# Nanobody replacements against a RelE/ParE family toxin

The target is a bacterial type II toxin-antitoxin system RelE/ParE family toxin.

Target sequence: MLTLNLTNDAVKFVNGLPPKQYTQVMRKVIDLLRNPRPNDSIQLKGATDGERRTDIGEYRIIYRHDEGALYIDVIGKRNDGAVYR

Starting nanobody, numbered sequentially along the chain: EVQLVESGGGLVQPGGSLRLSCAASGFTFSDSTMSWVRQAPGKGLEWIGRIYTSGLRLYNPSLKSLVTISRDNSKNTLYLQMNSLRAEDTATYYCAKAKNPNDLSWDPDAFDYWGQGTTVTVSS

Predicted starting complex, target first:
């Protein structure tokens, strides 16, 4: 079983969510503990230490994992993909 | 008053290296997500990368192999190391502070404070 490690900023972010969105995001985090590489997870381009991303609703979770732990680095709202030249 | 002051720019030969600094004051630096952005003459803004409070670094994929972002919270200073510089890296380089430390966007509107910039010229 993986141990769960959340950054202080990730905790602050989820604690500011309405109850439904909090439950939605935290269920995704629990699913990552059981399977840290779900089908919708991809390696985060531009990251340096094997960080991955996965999404739930309008939220994105950036995380790492090793043999014994899950590390949630950032939880935030998804970028809608606006391109700035 | 929040201030971001970049330094370390100048003239450098192609293939050379340069380290830029951004001195921060007027806010809790260790609680802030910080970014580097550049603007070549006559061009739009190009994001370089950011460093989160946890130490997570996220780079523009096209620049990832050429740059390293670091921070020293004891000195309230953000750094950009650039290697193998080319003429197209000639630009004004800015540091910027994110409004939200969990920001995932590269939208310029996501930053509440910008430095004045430091100019890097890559030329023979």
């Amino acid at each position: 079983m993986l141990t769960l490690n959340l950054t202080n900023d990730a905790v602050k972010f989820v604690n500011g969510l309405p109850p439904k969105q909090y439950t939605q995001v935290m269920r995704k985090v629990i699913d990552l503990l059981r399977n840290p590489r779900p089908n919708d997870s991809i390696q985060l381009k531009g990251a340096t230490d094997g960080e991955r991303r996965t999404d739930i609703g309008e939220y994105r979770i950036i995380y790492r994992h090793d043999e014994g732990a899950l590390y949630i680095d950032v939880i935030g709202k998804r970028n809608d993909g606006a391109v700035y030249r | 008053e929040v201030q971001l002051v970049e330094s370390g720019g100048g003239l450098v030969q192609p293939g050379g290296s340069l380290r830029l600094s951004c001195a921060a004051s007027g806010f809790t630096f260790s609680d802030s997500t910080m970014s580097w952005v550049r603007q070549a003459p006559g061009k739009g803004l190009e994001w370089i990368g950011r460093i989160y409070t946890s130490g997570l670094r996220l780079y523009n994929p096209s620049l990832k192999s050429l740059v390293t972002i670091s921070r020293d919270n004891s000195k309230n200073t953000l750094y950009l190391q650039m290697n193998s510089l080319r003429a197209e890296d000639t630009a004004t380089y800015y540091c910027a502070k994110a409004k939200n430390p969990n920001d995932l966007s590269w939208d310029p509107d996501a930053f509440d404070y910008w430095g004045q910039g430091t100019t890097v010229t890559v030329s023979s």

All structures, and all judgments of whether a replacement strengthens, weakens or preserves binding, are computed rather than measured.

## Design 1

Problem: Does L56→Y in CDR2 change how the nanobody binds, compared with the starting parent sequence?

Solution: Yes, predicted binding is far weaker. The binder's L56 rests against target E51, whereas the tyrosine variant cannot be placed reliably on the toxin. A long, rigid ring may not fit where leucine does. L56 stays.

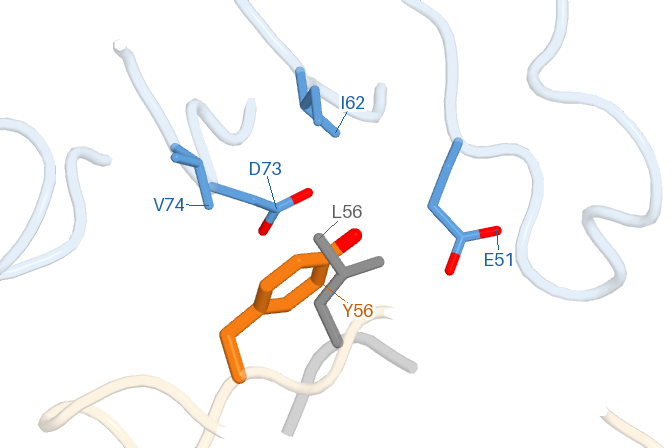
L56→Y near target E51, I62, D73 and V74, with the old side chain gray, the new one orange and target residues blue. Here and below, any dashes link polar atoms that lie close in one sampled model; the text goes by what most predictions agree on, which may be fewer bonds.

## Design 2

Problem: How does N102→E in CDR3 rank against the parent sequence?

Solution: It ranks far lower in predicted binding. The binder's N102 hydrogen-bonds to the backbone of target D9 and lies against D9 and F13. With glutamate, no dependable complex emerges. The longer side chain cannot donate a hydrogen bond and would bring negative charge close to D9, and either could explain the loss. N102 stays.

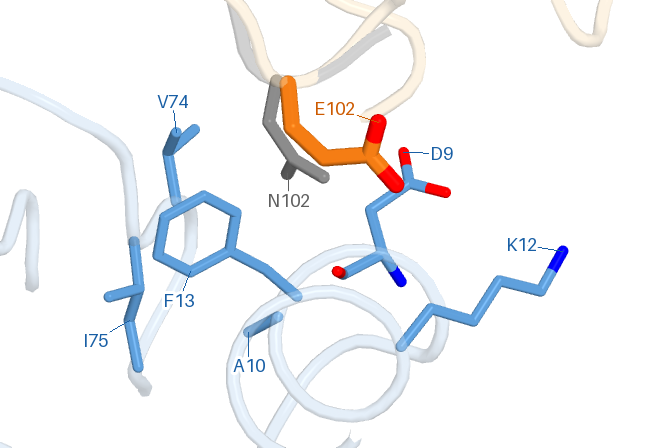
N102→E beside target D9, A10, K12 and F13.

## Design 3

Problem: Does the nanobody gain or lose affinity with P101→M in CDR3?

Solution: It is predicted to lose a great deal. The binder's P101 touches target D9, and the methionine variant has no clear binding position. Proline restricts the backbone, so it may help hold the neighbouring N102 in place, a job that flexible methionine would do poorly. The parent sequence is kept.

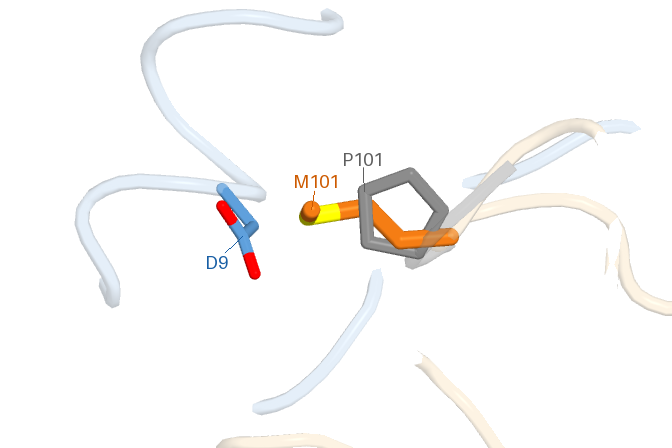
P101→M next to target D9.

## Design 4

Problem: Would S105→F in CDR3 make the nanobody bind any differently?

Solution: Yes, it is expected to bind more weakly. Serine and phenylalanine both contact target N79. Elsewhere, binder N102 gains a hydrogen bond to the backbone of target I75, while binder L58 loses contact with target A47. These changes give no clear cause, though a small polar side chain may suit this polar target loop better than a bulky ring. S105 stays.

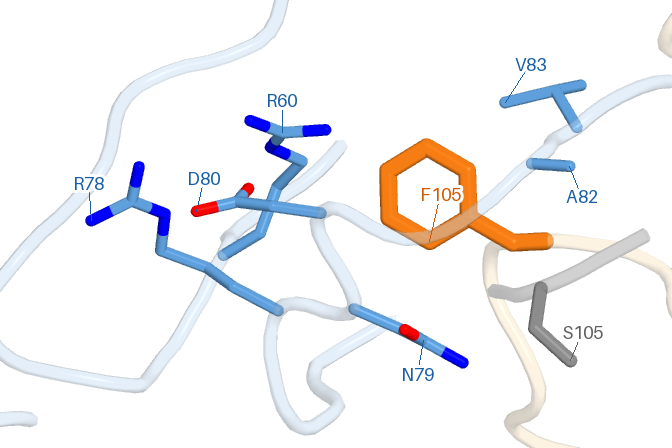
S105→F among target R60, R78, N79, D80 and V83.

## Design 5

Problem: Where does the CDR3 pair N102→W and W106→V rank relative to the parent sequence?

Solution: Its predicted binding falls far below. In the parent sequence, N102 bonds to the backbone of target D9, and W106 lies against target V83 and Y84. The variant yields no trustworthy arrangement. Crowding at 102 and lost hydrophobic surface at 106 are both plausible, but their effects cannot be separated. Neither replacement is kept.

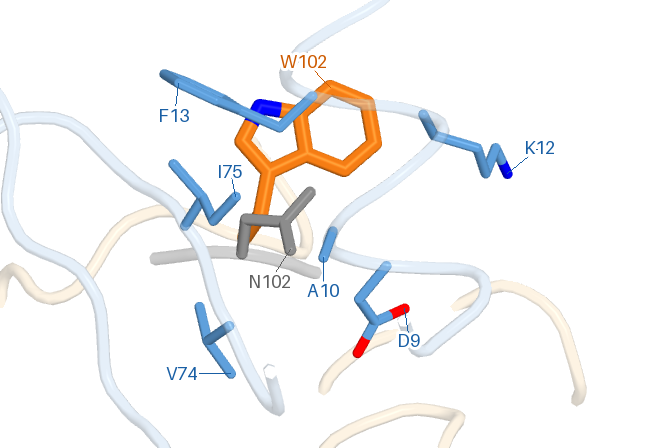
N102→W near target D9, F13, V74 and I75.

## Design 6

Problem: Do S54→H and L58→I, both in CDR2, raise or lower affinity?

Solution: They raise predicted affinity greatly. The binder's S54 only grazes target T7 and D73, whereas histidine sits against T7 and hydrogen-bonds to the D73 backbone. Isoleucine keeps leucine's contacts with target L44, G46 and A47. In the binder's framework, W47 now meets target Y84, and K64 meets target T48.

Histidine's longer reach and polar ring offer an appealing explanation, but this comparison cannot credit either replacement alone. Both enter the new parent sequence.

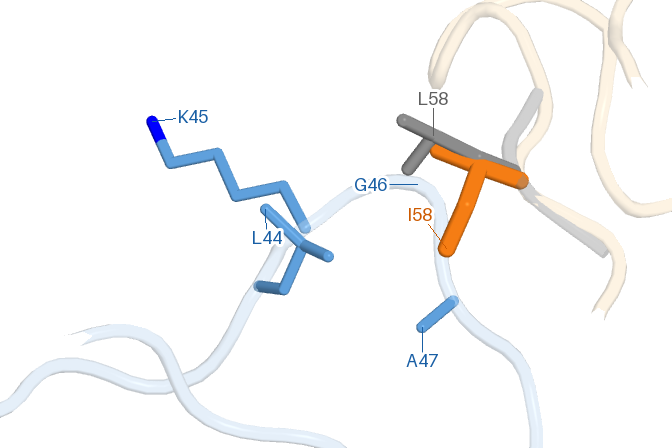
L58→I against target L44, K45, G46 and A47.

## Design 7

Problem: Would H54→S together with I58→W alter binding relative to the new parent sequence?

Solution: No, predicted binding is essentially the same. Serine gives up histidine's hold on target T7 and D73. Tryptophan contacts target L44, G46 and I62 and hydrogen-bonds to the K45 backbone, while binder K64 loses its own bond to that backbone. Binder R57 gains a salt bridge with target D49. Gains around the tryptophan may offset the loss of histidine. The parent sequence keeps H54 and I58.

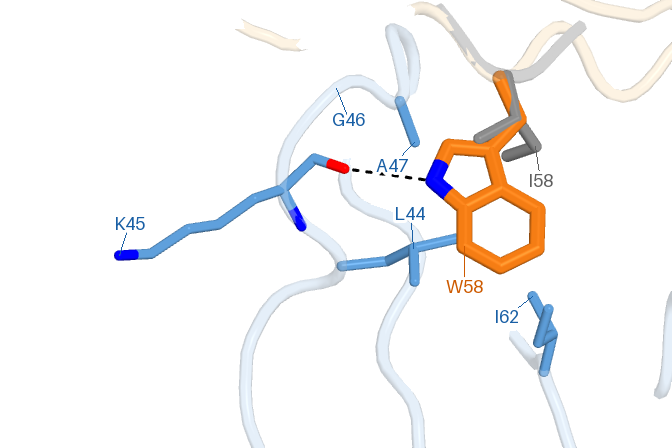
I58→W beside target L44, K45, G46, A47 and I62.

## Design 8

Problem: How should F111→L in CDR3 be ranked against the parent sequence?

Solution: The two are about level in predicted binding. Neither side chain makes lasting contact with the toxin, which may be why the exchange is tolerated. Binder L104 picks up target V74, while binder I58 lets go of target A47. The replacement is not carried forward.

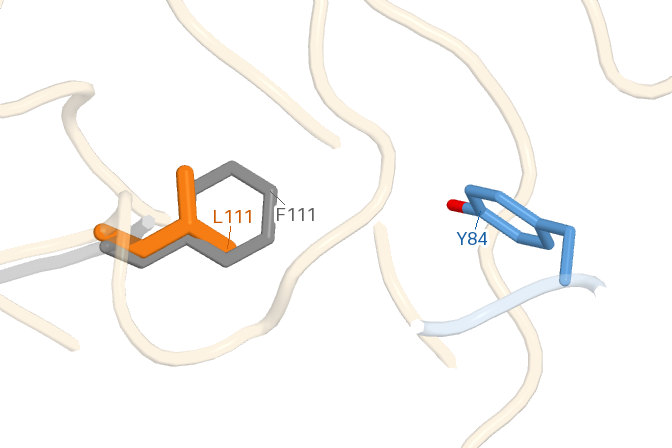
F111→L with target Y84.

## Design 9

Problem: Is affinity gained or lost with I58→Y in CDR2?

Solution: Much of the predicted affinity is lost. The binder's I58 fits against target L44, G46 and A47, but the tyrosine variant finds no convincing placement. Size alone cannot explain this, since design 7 accommodates tryptophan. Tyrosine's hydroxyl may be poorly positioned, or a large ring may be tolerated only alongside that design's S54. I58 stays.

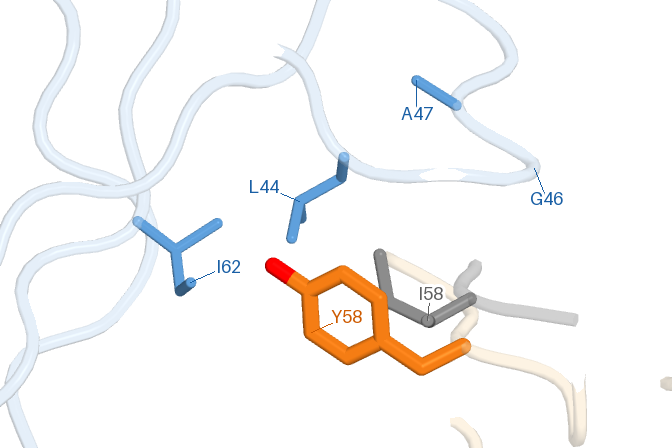
I58→Y near target L44, G46, A47 and I62.

## Design 10

Problem: Do Y59→Q in CDR2 and L104→Q in CDR3 change how tightly the nanobody binds?

Solution: Yes, modelled binding is far weaker. The binder's Y59 forms a backbone-to-backbone hydrogen bond with target G46 and leans on T48, while its L104 nestles against target R60, I62 and G76. The variant's position on the toxin is uncertain. Polar glutamine probably replaces such packing poorly, although either replacement could be responsible. Both are dropped.

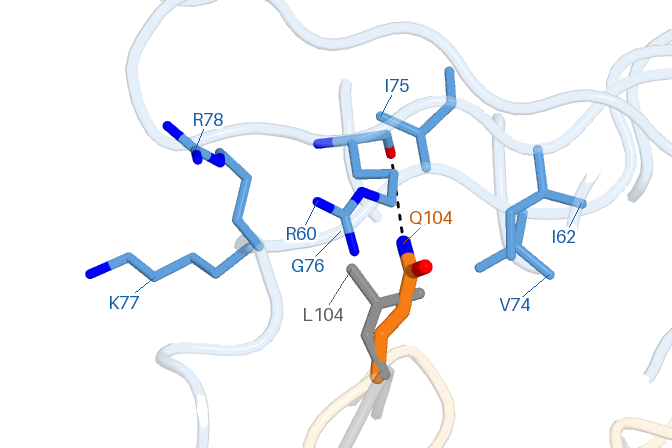
L104→Q among target R60, I62, V74 and G76.

## Design 11

Problem: Where does Y59→L rank against the parent sequence?

Solution: It ranks far below in computed binding. Leucine preserves both the backbone bond to target G46 and the contact with T48. The losses are nearby: binder I58 leaves target A47, and binder K64 loses its bond to the target K45 backbone and its contact with T48. The tyrosine ring may therefore help organize its neighbours along this target loop. Y59 stays.

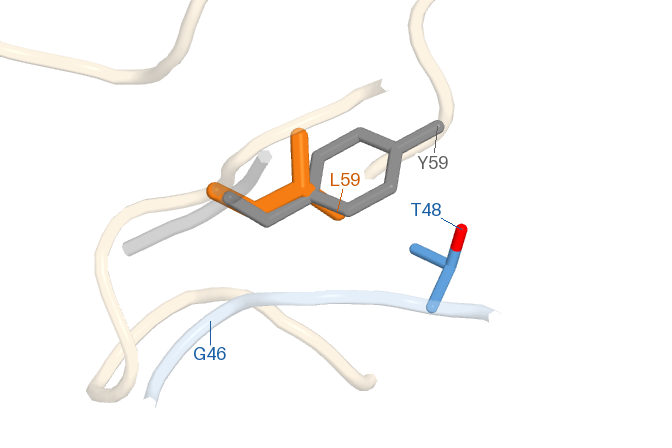
Y59→L beside target G46 and T48.

## Design 12

Problem: Does F111→Q in CDR3 increase or reduce affinity?

Solution: It increases predicted affinity. Like phenylalanine, glutamine has no persistent contact with the toxin. Binder L104 gains target V74, and binder I58 loses target A47. The same shifts bring no benefit in design 8, so the contacts do not explain the improvement. Q111 joins H54 and I58 in the parent sequence.

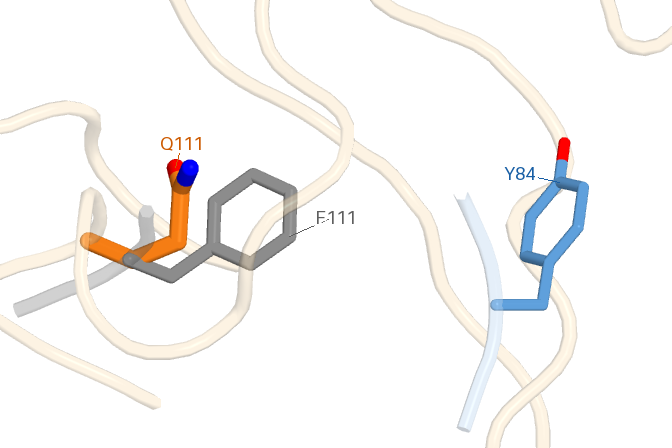
F111→Q with target Y84.

## Design 13

Problem: Would L104→E in CDR3 leave binding any different from that of the updated parent sequence?

Solution: Yes, it is predicted to be far weaker. The binder's L104 contacts target R60, I62, V74 and G76, and no reliable complex is found with glutamate. Although R60 might seem to invite a salt bridge, I62 and V74 make this patch hydrophobic. Burying a charge there probably costs more than pairing with arginine returns. L104 stays.

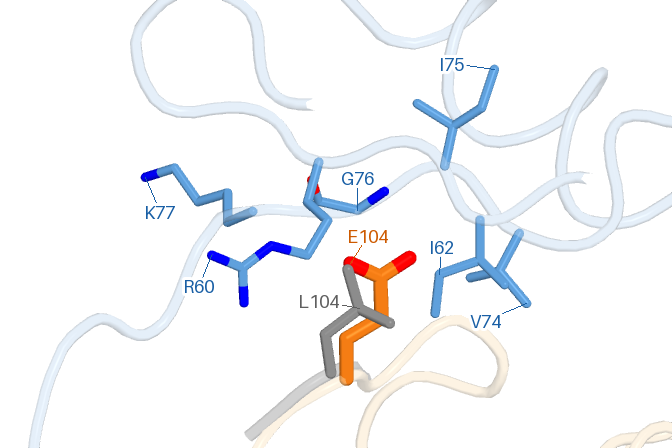
L104→E, overlaid on the parent sequence's pose, near target R60, I62, V74 and G76.

## Design 14

Problem: How does R50→V in CDR2, combined with Q111→F in CDR3, rank against the parent sequence?

Solution: It ranks higher in predicted binding. Neither arginine nor valine at 50 steadily touches the toxin. The restored F111 only brushes target Y84, and binder P101 loses contact with target D9.

This design differs from design 6 only by R50→V, yet outranks design 12, which itself outranks design 6. That points to valine as beneficial. The contacts do not show why, but removing a long, charged side chain may help neighbouring residues settle. This becomes the parent sequence, with V50 and F111.

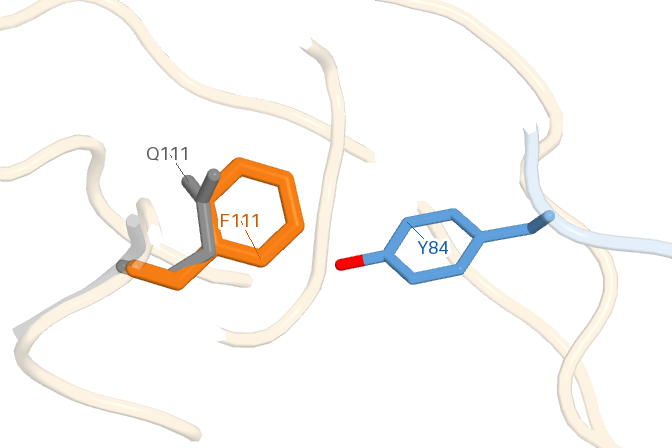
Q111→F with target Y84.

## Design 15

Problem: Does the nanobody gain or lose affinity with H54→G in CDR2 and A98→D in CDR3?

Solution: It suffers a large predicted loss. Glycine gives up histidine's contacts with target T7 and D73, including the backbone hydrogen bond, and scarcely reaches target D9. Binder position 98 has no stable target contact before or after.

The nanobody also shifts on the toxin. Its L56 gains target I62 and V74, and its N102 abandons target D9 for a bond to the I75 backbone. The missing ring, the added charge or both could drive this. Neither replacement is kept.

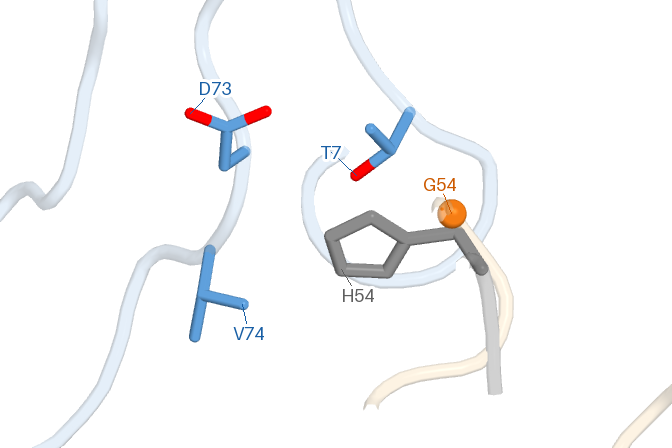
H54→G near target T7, D73 and V74.

## Design 16

Problem: Would H54→Y alone make the nanobody bind differently from the parent sequence?

Solution: Yes, computed binding is far weaker. Tyrosine still touches target T7 but loses both the packing against D73 and the bond to its backbone. Binder N102 gains a bond to the target I75 backbone, which evidently does not compensate. An aromatic ring alone seems insufficient: histidine probably places a ring nitrogen at a bonding distance that tyrosine's more distant hydroxyl cannot match. H54 stays.

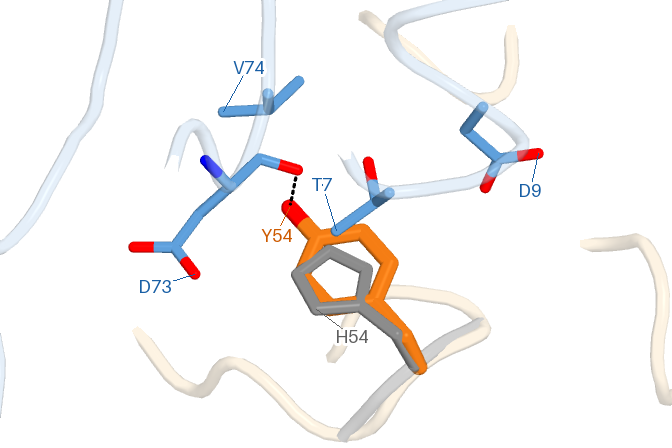
H54→Y beside target T7, D9, D73 and V74.

## What this target wants from a binder

Design 14 is the best overall. It carries R50→V, S54→H and L58→I, ranks far above the starting nanobody in predicted binding, and has a confidently modelled interface.

Its sequence: EVQLVESGGGLVQPGGSLRLSCAASGFTFSDSTMSWVRQAPGKGLEWIGVIYTHGLRIYNPSLKSLVTISRDNSKNTLYLQMNSLRAEDTATYYCAKAKNPNDLSWDPDAFDYWGQGTTVTVSS

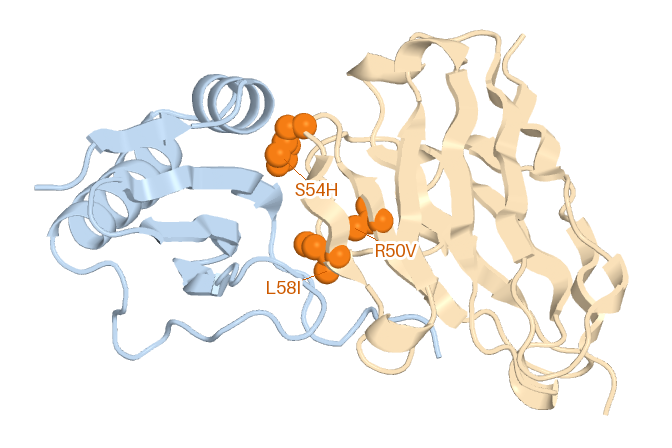
The final complex, with the target pale blue, the binder pale orange and the side chains that differ from the start as orange spheres.

In CDR2, the predictions favor histidine at 54, reaching target T7 and the D73 backbone, and leucine at 56, against target E51. Binder Y52 and T53 add contacts with target V74 and D9, respectively, though neither is varied here. Along the target's L44 to T48 loop, the favored pair is a hydrophobic I58 and an aromatic Y59, accompanied by framework P61 and K64. Tryptophan at 58 with serine at 54 is a comparable alternative where tested.

In CDR3, the predictions favor proline at 101, a short neutral amide at 102 for the target D9 backbone, leucine at 104 for the patch around target I62 and V74, and a small serine at 105 beside target N79. Binder V37, W47 and P108 gather around target Y84. Valine is preferred to arginine at binder position 50, despite making no steady contact.

The replacements to avoid, by these predictions, are glutamate at binder positions 102 or 104, tyrosine at 54, 56 or 58, leucine at 59, methionine at 101 and phenylalanine at 105. The favored binder combines closely fitted hydrophobic side chains with well-placed hydrogen bonds to the toxin's backbone.